User: What chemical problem does a binder face at a largely helical site where greasy and charged side chains lie close together? The target is a PIN domain-containing protein from Asticcacaulis, possibly just one domain of it, and the binder is a nanobody.

Target sequence: MTAVLDSSAVLALLWREKGCDIVETYLRDAMISTINLAEVYTKCTERSVDPGVVASVLAKQSVTIVDFSAPQALLAGKLRQQTKALGLSLGDRACLAVAMMERATVVTADKPWANVGLNLKIVVIR

Starting nanobody: QVQLVESGGGLVQAGDSLRLSCAASGRTYSLIQMAWFRQAPGKEREFVAAISLLGGNTYYADSVRGRFTISKDNAKNTVNLRMNSLKSEDTAIYYCAAAEWVFLSLIGRPEEYDYWGQGTQVTVSS

Here is the predicted structure of the unmutated complex.
């Protein structure tokens, strides 16, 4: 099973928030967009945590880092209409774009994603 | 390379308290899990307590729950084990261990920990 992680899922994993055990079950063969990785690094910096901890955890679990490509950018832009009412950010839409192109399951801690109405499997961890 | 050094062991009487410390040095930025294990003569190494360094979550073996407290001191890069109401059965060599990541279901498994100290003796006389 191939999963794509948004930033909220990775943060829940690292800080052992509610649902982190669910994220753990999806880590094998998981992916993360460089956009979402930047969001995780930003949160680490804000909390005075060395971002190297993220790289170490992702590498140990063999998580694939997916560069944000021009086709993904176009798809993320097209997703605005379907996601605007739910308040999904550009970073959220980048995650969804990777999931759509890879036909992957989305793993997120954000409850509104359950209502996105896309043809995707979305796991909301809490 | 990470080096772990335990201190604080000694000879005490049943009912006494003792505090163990584990100092981590070297490339510690990637460590997010630390734990204490112990080994009595003729027995296998057993889990005592663990702490997640980012979120501070703590985990205990049933045999020590309510008597032992694991904590961290981020300023000194140390993890402490406060042992109250000591029993003769607590007599063992206590080892500090650390890892970059350990799944929650495996937190008590010695083989999941990458780095180990040399151990400190705790002897509880009746």
């Amino acid at each position: 099973m191939t999963a794509v992680l948004d930033s909220s899922a990775v943060l829940a994993l690292l800080w052992r928030e509610k649902g982190c055990d669910i994220v753990e079950t999806y880590l094998r063969d998981a992916m993360i967009s460089t956009i979402n990785l930047a969001e995780v690094y930003t949160k680490c910096t804000e909390r005075s945590v060395d971002p190297g901890v993220v790289a170490s955890v992702l590498a140990k679990q063999s998580v694939t880092i997916v560069d944000f490509s021009a086709p993904q950018a176009l798809l993320a832009g097209k997703l605005r209409q379907q996601t605007k009412a739910l308040g999904l950010s550009l970073g959220d839409r980048a995650c969804l774009a990777v999931a759509m192109m890879e036909r992957a399951t989305v793993v997120t801690a954000d409850k509104p994603w359950a209502n996105v109405g896309l043809n995707l499997k979305i796991v909301v961890i809490r | 390379q990470v080096q772990l050094v335990e201190s604080g062991g000694g000879l005490v009487q049943a009912g006494d308290s003792l505090r163990l410390s584990c100092a981590a040095s070297g490339r510690t930025y990637s460590l997010i899990q630390m734990a204490w294990f112990r080994q009595a003569p003729g027995k296998e190494r057993e889990f005592v307590a663990a702490i997640s360094l980012l979120g501070g979550n703590t985990y205990y073996a049933d045999s020590v729950r309510g008597r032992f407290t694991i904590s961290k001191d981020n300023a000194k890069n140390t993890v402490n084990l406060r042992m109250n109401s000591l029993k003769s059965e607590d007599t063992a060599i206590y080892y500090c261990a650390a890892a970059e990541w350990v799944f929650l279901s495996l937190i008590g498994r010695p083989e999941e920990y990458d780095y180990w100290g040399q151990g400190t003796q705790v002897t509880v006389s009746s």

Expert: It has to cover nonpolar residues such as the target's L13, W15 and V57 without burying charges such as R16 and E24 unpaired. All structures and effects on binding here are computed from models, not measured. Numbering runs sequentially along each chain, with no antibody scheme, and each round is compared with the running best.

User: Binder G55, in CDR2, only grazes the target's W15. Would G55F make the complex more or less stable?

Expert: Far less stable, the prediction says, so the start remains the running best. The variant finds no reliable binding position. The loop may need glycine's backbone freedom, or may lack room for a ring.

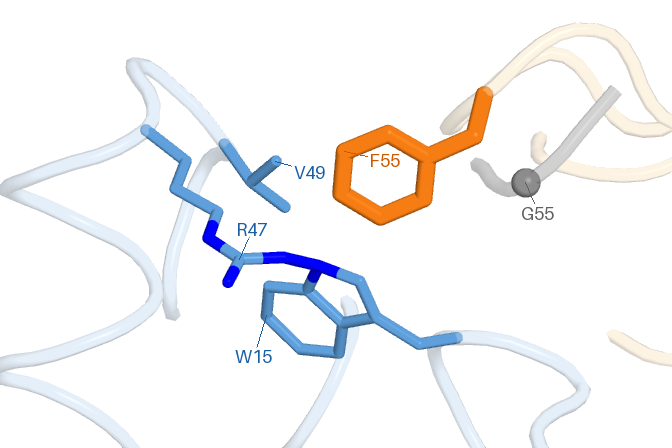
G55F near the target's W15, R47 and V49, with the old side chain gray, the new one orange and target residues blue. Dashes in these pictures mark polar contacts in a single prediction; the text counts only contacts that most of the models share.

User: Binder W101, in CDR3, rests against the target's L13, R16 and V57. Does W101F make the binder less effective?

Expert: No, it is predicted to bind more effectively, and W101F is carried forward. F101 keeps L13 and V57 but leaves R16. The smaller, wholly nonpolar ring probably fits this greasy patch more comfortably.

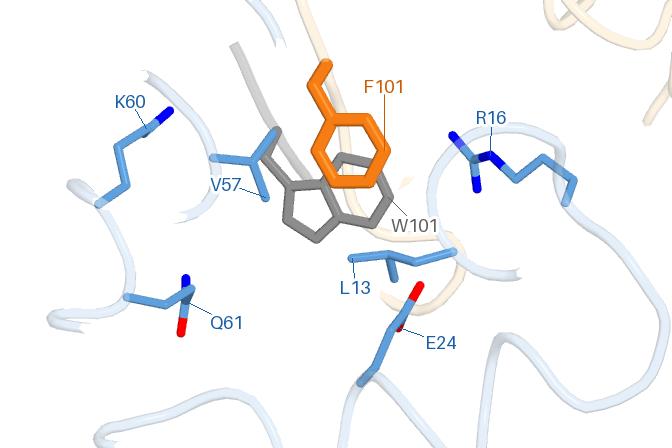
W101F among the target's L13, R16 and V57.

User: Binder Q33 in CDR1 hydrogen-bonds to the target's R16, and N57 in CDR2 lies against it. Is Q33D+N57P a help, a hindrance or neither?

Expert: A predicted help, and both substitutions join the running best. D33 forms a salt bridge with R16, while P57 maintains the packing. Charge pairing and a stiffer loop are both plausible reasons, but this round cannot separate them.

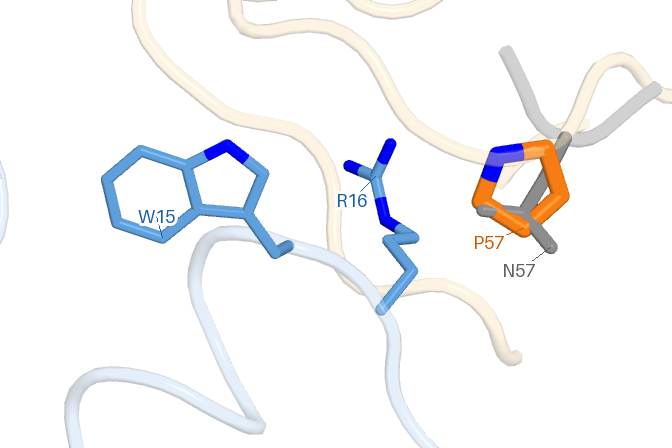
N57P beside the target's W15 and R16.

User: Binder P57 now leans on the target's R16. Could P57E cost some grip?

Expert: Yes, the modelled grip loosens, so proline stays. E57 hardly reaches R16 despite its opposite charge. Proline's packing or rigidity seems more useful here than another acid.

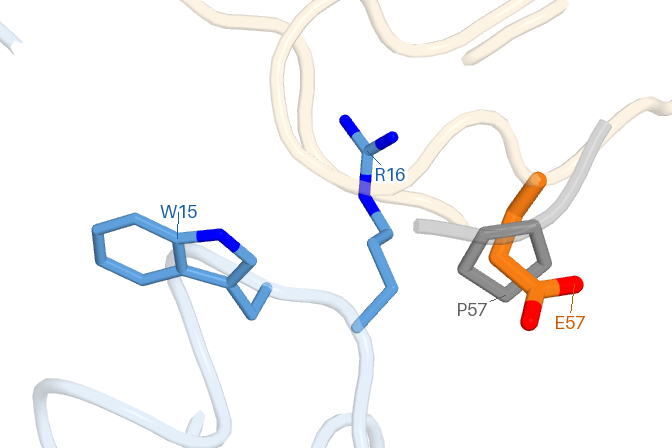
P57E with the target's W15 and R16.

User: Binder I32, in CDR1, sits against the target's V53. Is I32T harmful or helpful?

Expert: Harmful in the prediction, and I32 is kept. T32 still meets V53, and binder F101 gains a backbone hydrogen bond to the target's K60. A smaller, more polar side chain probably covers the valine less well.

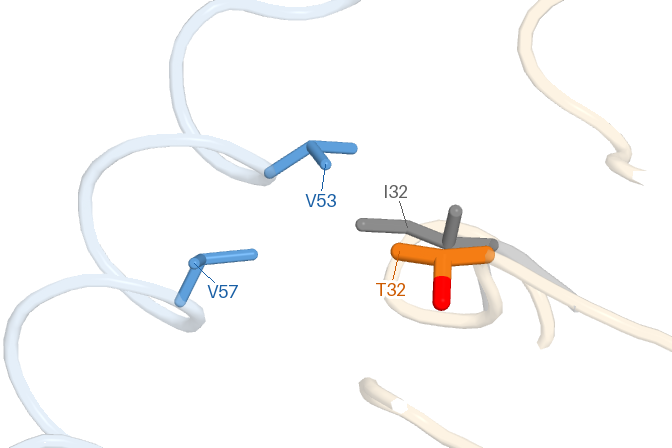
I32T near the target's V53 and V57.

User: Binder D33 pairs with the target's R16, and F101 touches its L13 and V57. Does D33T+F101Y weaken or strengthen the association?

Expert: It is predicted to weaken it, and neither substitution is adopted. T33 offers R16 a hydrogen bond in place of the salt bridge. Y101 keeps the packing and also touches and hydrogen-bonds to the target's E24, while binder S105 loses its own bond to E24. Either change could be responsible.

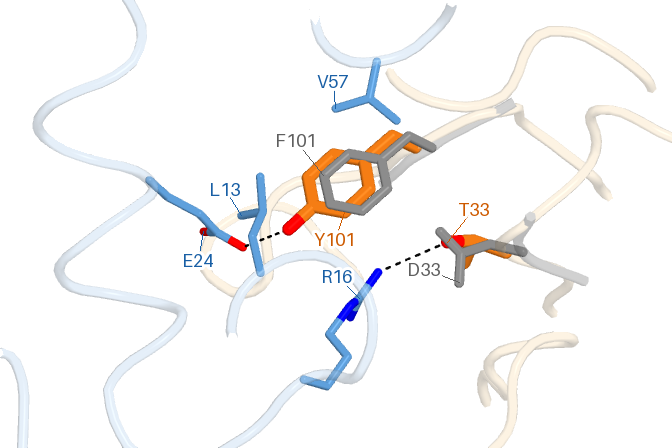
D33T+F101Y with the target's L13, R16, E24 and V57.

User: With binder F101 still on the target's L13 and V57, would F101I leave the complex more or less stable?

Expert: Much less stable, as computed, so F101 stays. I101 reaches both residues and adds a backbone hydrogen bond to the target's K60, but binder S105 loses its bond to E24. A short, branched side chain probably cannot fill the space as a flat ring does.

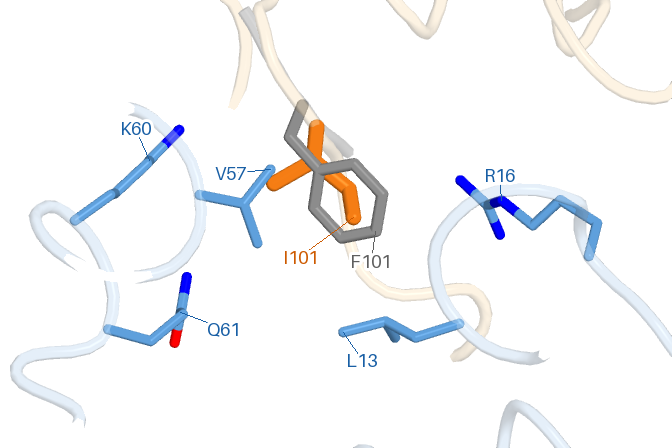
F101I near the target's L13, V57 and K60.

User: At that same contact with the target's L13 and V57, does F101D make the binder less effective?

Expert: Yes, far less effective by prediction, and it is dropped. The model cannot place the binder with any certainty. Stripping water from a carboxylate to set it against nonpolar side chains is likely too costly.

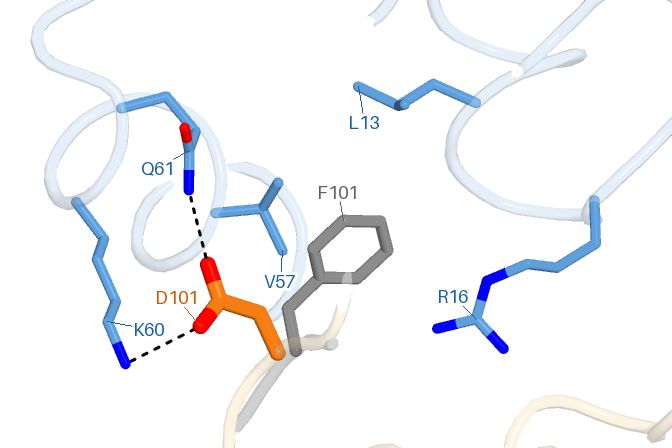
F101D near the target's L13, R16 and V57.

User: Binder D114, in CDR3, pairs with the target's K60 in the starting design but has no consistent partner in the running best. What is your verdict on D114N?

Expert: The predicted binding is about the same, so D114 remains. N114 has no lasting contact either, which suggests this charge contributes little here.

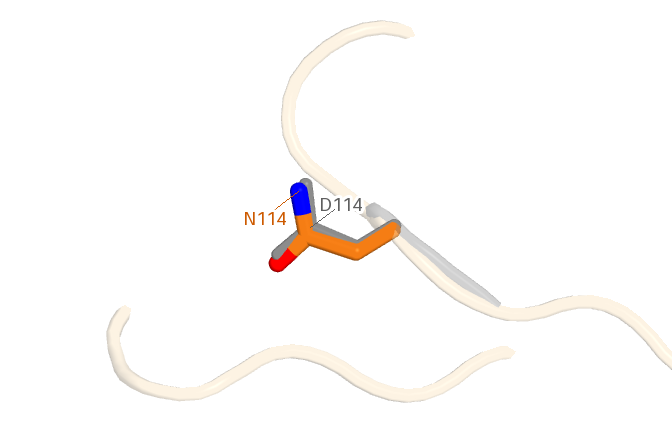
D114N, with the old binder laid onto the new pose and no target residue close enough to draw.

User: Binder S105, in CDR3, hydrogen-bonds to the target's E24. Could S105R loosen the grip?

Expert: No, the computed grip stays roughly as before, and serine is retained. R105 makes a salt bridge with E24, but the attraction may be offset by the cost of immobilizing and partly dehydrating a long side chain.

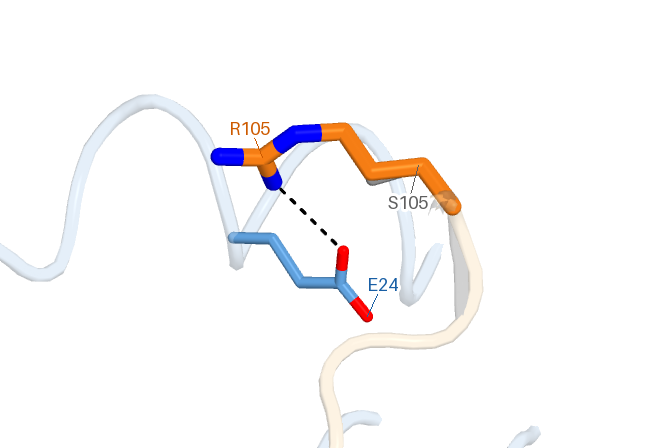
S105R beside the target's E24.

User: Back at binder F101, against the target's L13 and V57, is F101Y alone harmful or helpful?

Expert: It is predicted to be harmful, so the running best stands. Y101 touches the same residues, this time without bonding to E24. The hydroxyl seems poorly accommodated, and it may account for some of the loss with D33T+F101Y.

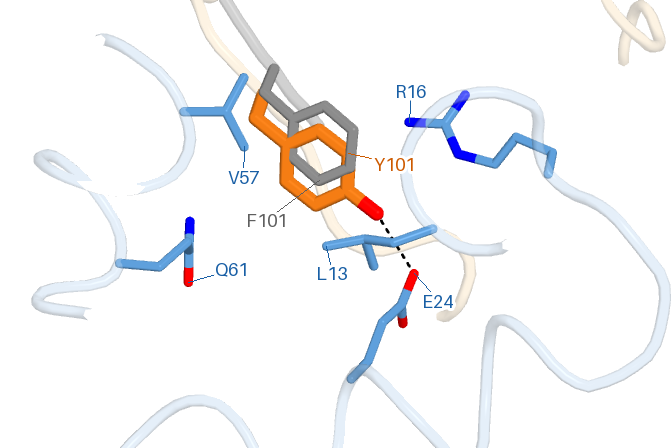
F101Y among the target's L13, E24 and V57.

User: Binder D33 holds the target's R16 in a salt bridge. Does D33A weaken or strengthen the association?

Expert: It greatly weakens the modelled association, and D33 is kept. No dependable arrangement of the complex emerges. Alanine can neither pair with arginine's charge nor accept its hydrogen bonds through a side chain, so R16 probably needs a partner here.

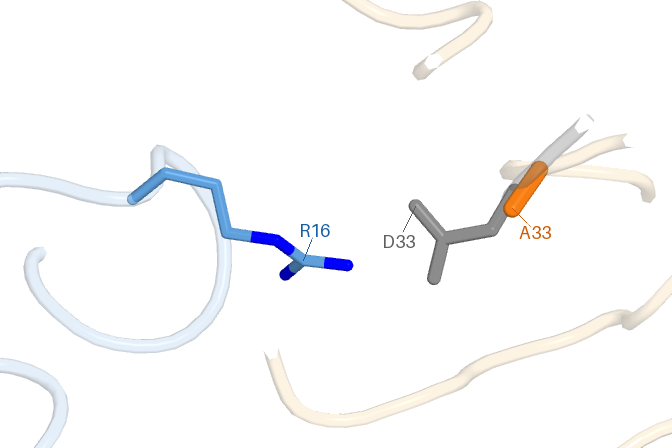
D33A with the target's R16.

User: Binder L54, in CDR2, nestles against the target's L14, W15 and V49. With L54I, would the complex be more or less stable?

Expert: Far more stable, according to the prediction, and L54I enters the running best. I54 keeps those neighbors and adds a backbone hydrogen bond to W15. Elsewhere, binder S30 gains a hydrogen bond to the target's D50, and binder E100 settles against V53. Branching closer to the backbone may seat the loop better, and the rest of the binder with it.

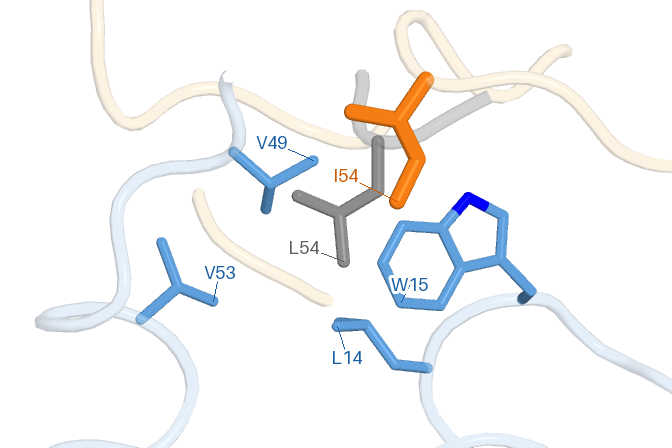
L54I among the target's L14, W15 and V49.

User: Binder S30, in CDR1, now hydrogen-bonds to the target's D50. Does S30N make the binder less effective?

Expert: Yes, predicted binding falls, so S30 stays. N30 lies against the target's V53 instead. Binder Y29 loses contact with D50, E100 with V53, and F103 with V57. The longer side chain may nudge the binder out of position.

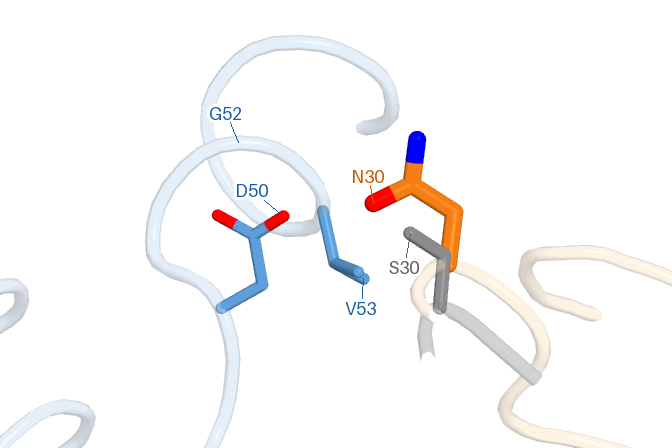
S30N near the target's D50, G52 and V53.

User: Binder S30 bonds to the target's D50, while F103 in CDR3 spans its L13, E24, L27, V57 and Q61. Is S30I+F103G a help or a hindrance?

Expert: A major hindrance in the model, and both are discarded. I30 has no persistent contact, and G103 merely brushes E24. Binder F101 shifts from the target's L14 to Q61 and D114 pairs with K60, while Y29 and E100 let go of D50 and V53. Losing a broad ring and losing a hydroxyl could each matter, and their shares are unknown.

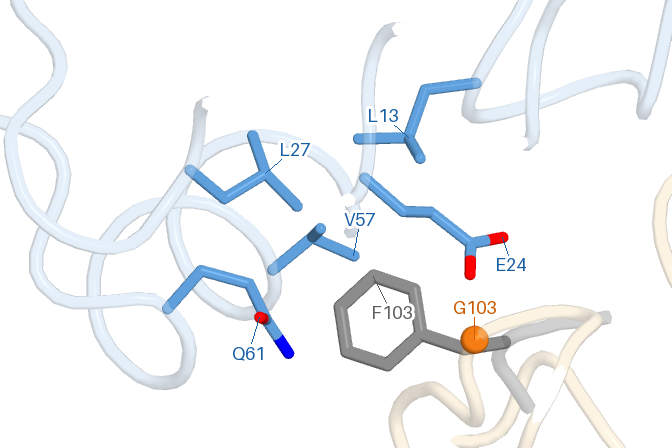
F103G with the target's L13, E24, L27, V57 and Q61.

User: Binder G56, in CDR2, skims the target's W15, and S105 bonds to its E24 through both backbone and side chain. Could G56T+S105A cost some grip?

Expert: Yes, the predicted grip loosens sharply, and the running best is unchanged. T56 finds no regular partner, and A105 keeps only the backbone bond. Binder S30 also loses its bond to D50, and I54 its bond to W15. A distorted CDR2, the missing hydroxyl or both may be to blame.

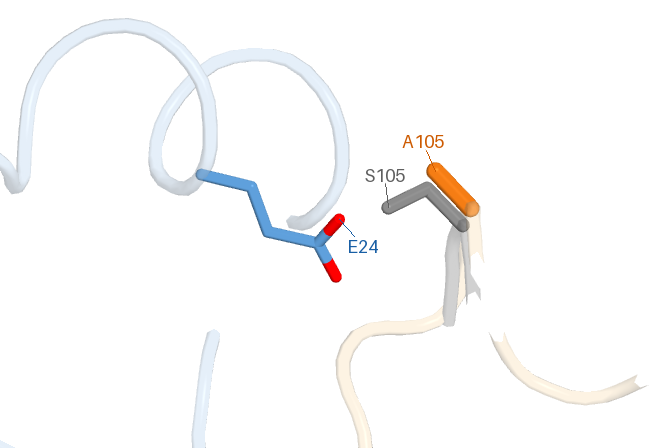
S105A beside the target's E24.

User: Binder F101 now touches the target's L13, L14 and V57. Is F101L harmful or helpful?

Expert: Very harmful, as modelled, so phenylalanine stays. L101 keeps L13 and V57 but misses L14. Binder D114 pairs with K60, yet S30 parts from D50, E100 from V53, and F103 from L13. As with isoleucine, being nonpolar appears insufficient without the ring's shape.

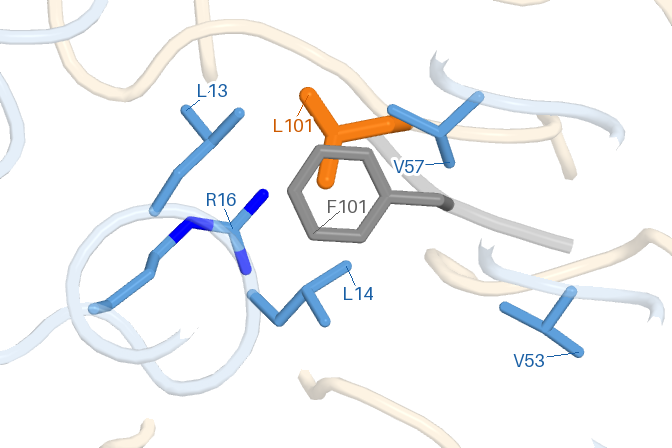
F101L among the target's L13, L14 and V57.

User: Binder I54 contacts the target's L14, W15 and V49, with a backbone bond to W15. Does I54V weaken or strengthen the association?

Expert: The computed association weakens, and I54 is retained. V54 loses L14, its backbone bond moves from W15 to the target's R47, and binder Y59 slips off R16. Valine branches like isoleucine but is a carbon shorter, so reach probably matters as well as branching.

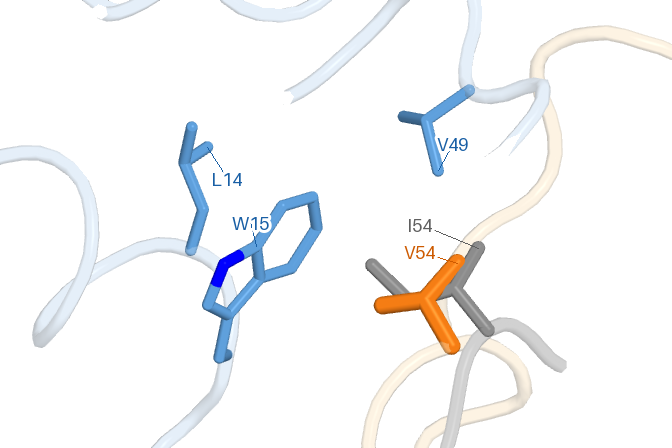
I54V with the target's L14, W15 and V49.

User: Which design comes out best overall?

Expert: The one carrying Q33D+L54I+N57P+W101F. It is predicted to bind far better than the start, with a confidently modelled interface.

Final nanobody: QVQLVESGGGLVQAGDSLRLSCAASGRTYSLIDMAWFRQAPGKEREFVAAISLIGGPTYYADSVRGRFTISKDNAKNTVNLRMNSLKSEDTAIYYCAAAEFVFLSLIGRPEEYDYWGQGTQVTVSS

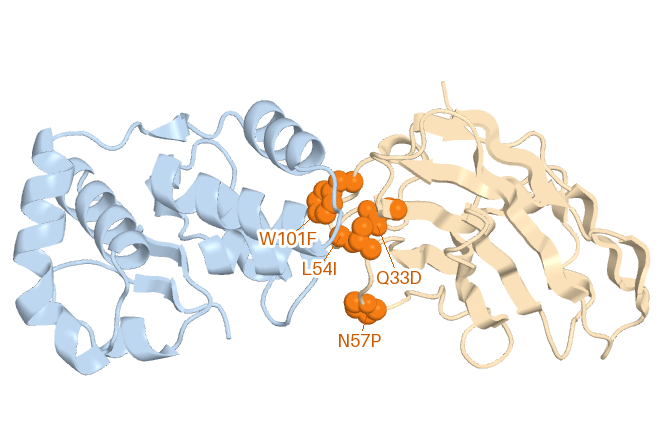
The whole final complex, with the target pale blue, the binder pale orange and side chains that differ from the start as orange spheres.

User: What does this target want from a binder?

Expert: The predictions favor closely fitted nonpolar side chains. Phenylalanine at binder position 101 covers the target's L13, L14 and V57, while isoleucine at 54 fits its L14, W15 and V49, and isoleucine at 32 covers V53. Binder F103 also spreads across L13, L27 and V57, though its contribution is never isolated.

Around these, they favor aspartate at binder position 33 to pair with the target's R16, proline at 57 to lie against that arginine, and serine at 30 for D50. The CDR3 backbone bonds to R16 and E24, and either serine or arginine at 105 serves E24.

The predictions argue against a bulky ring at binder position 55, alanine at 33, glutamate at 57, threonine at 32, asparagine at 30, and leucine or valine at 54. At 101, larger, polar and aliphatic alternatives all fare worse than phenylalanine. An extra hydrogen bond or salt bridge does not by itself improve predicted binding, and it rarely seems to make up for a poorer fit.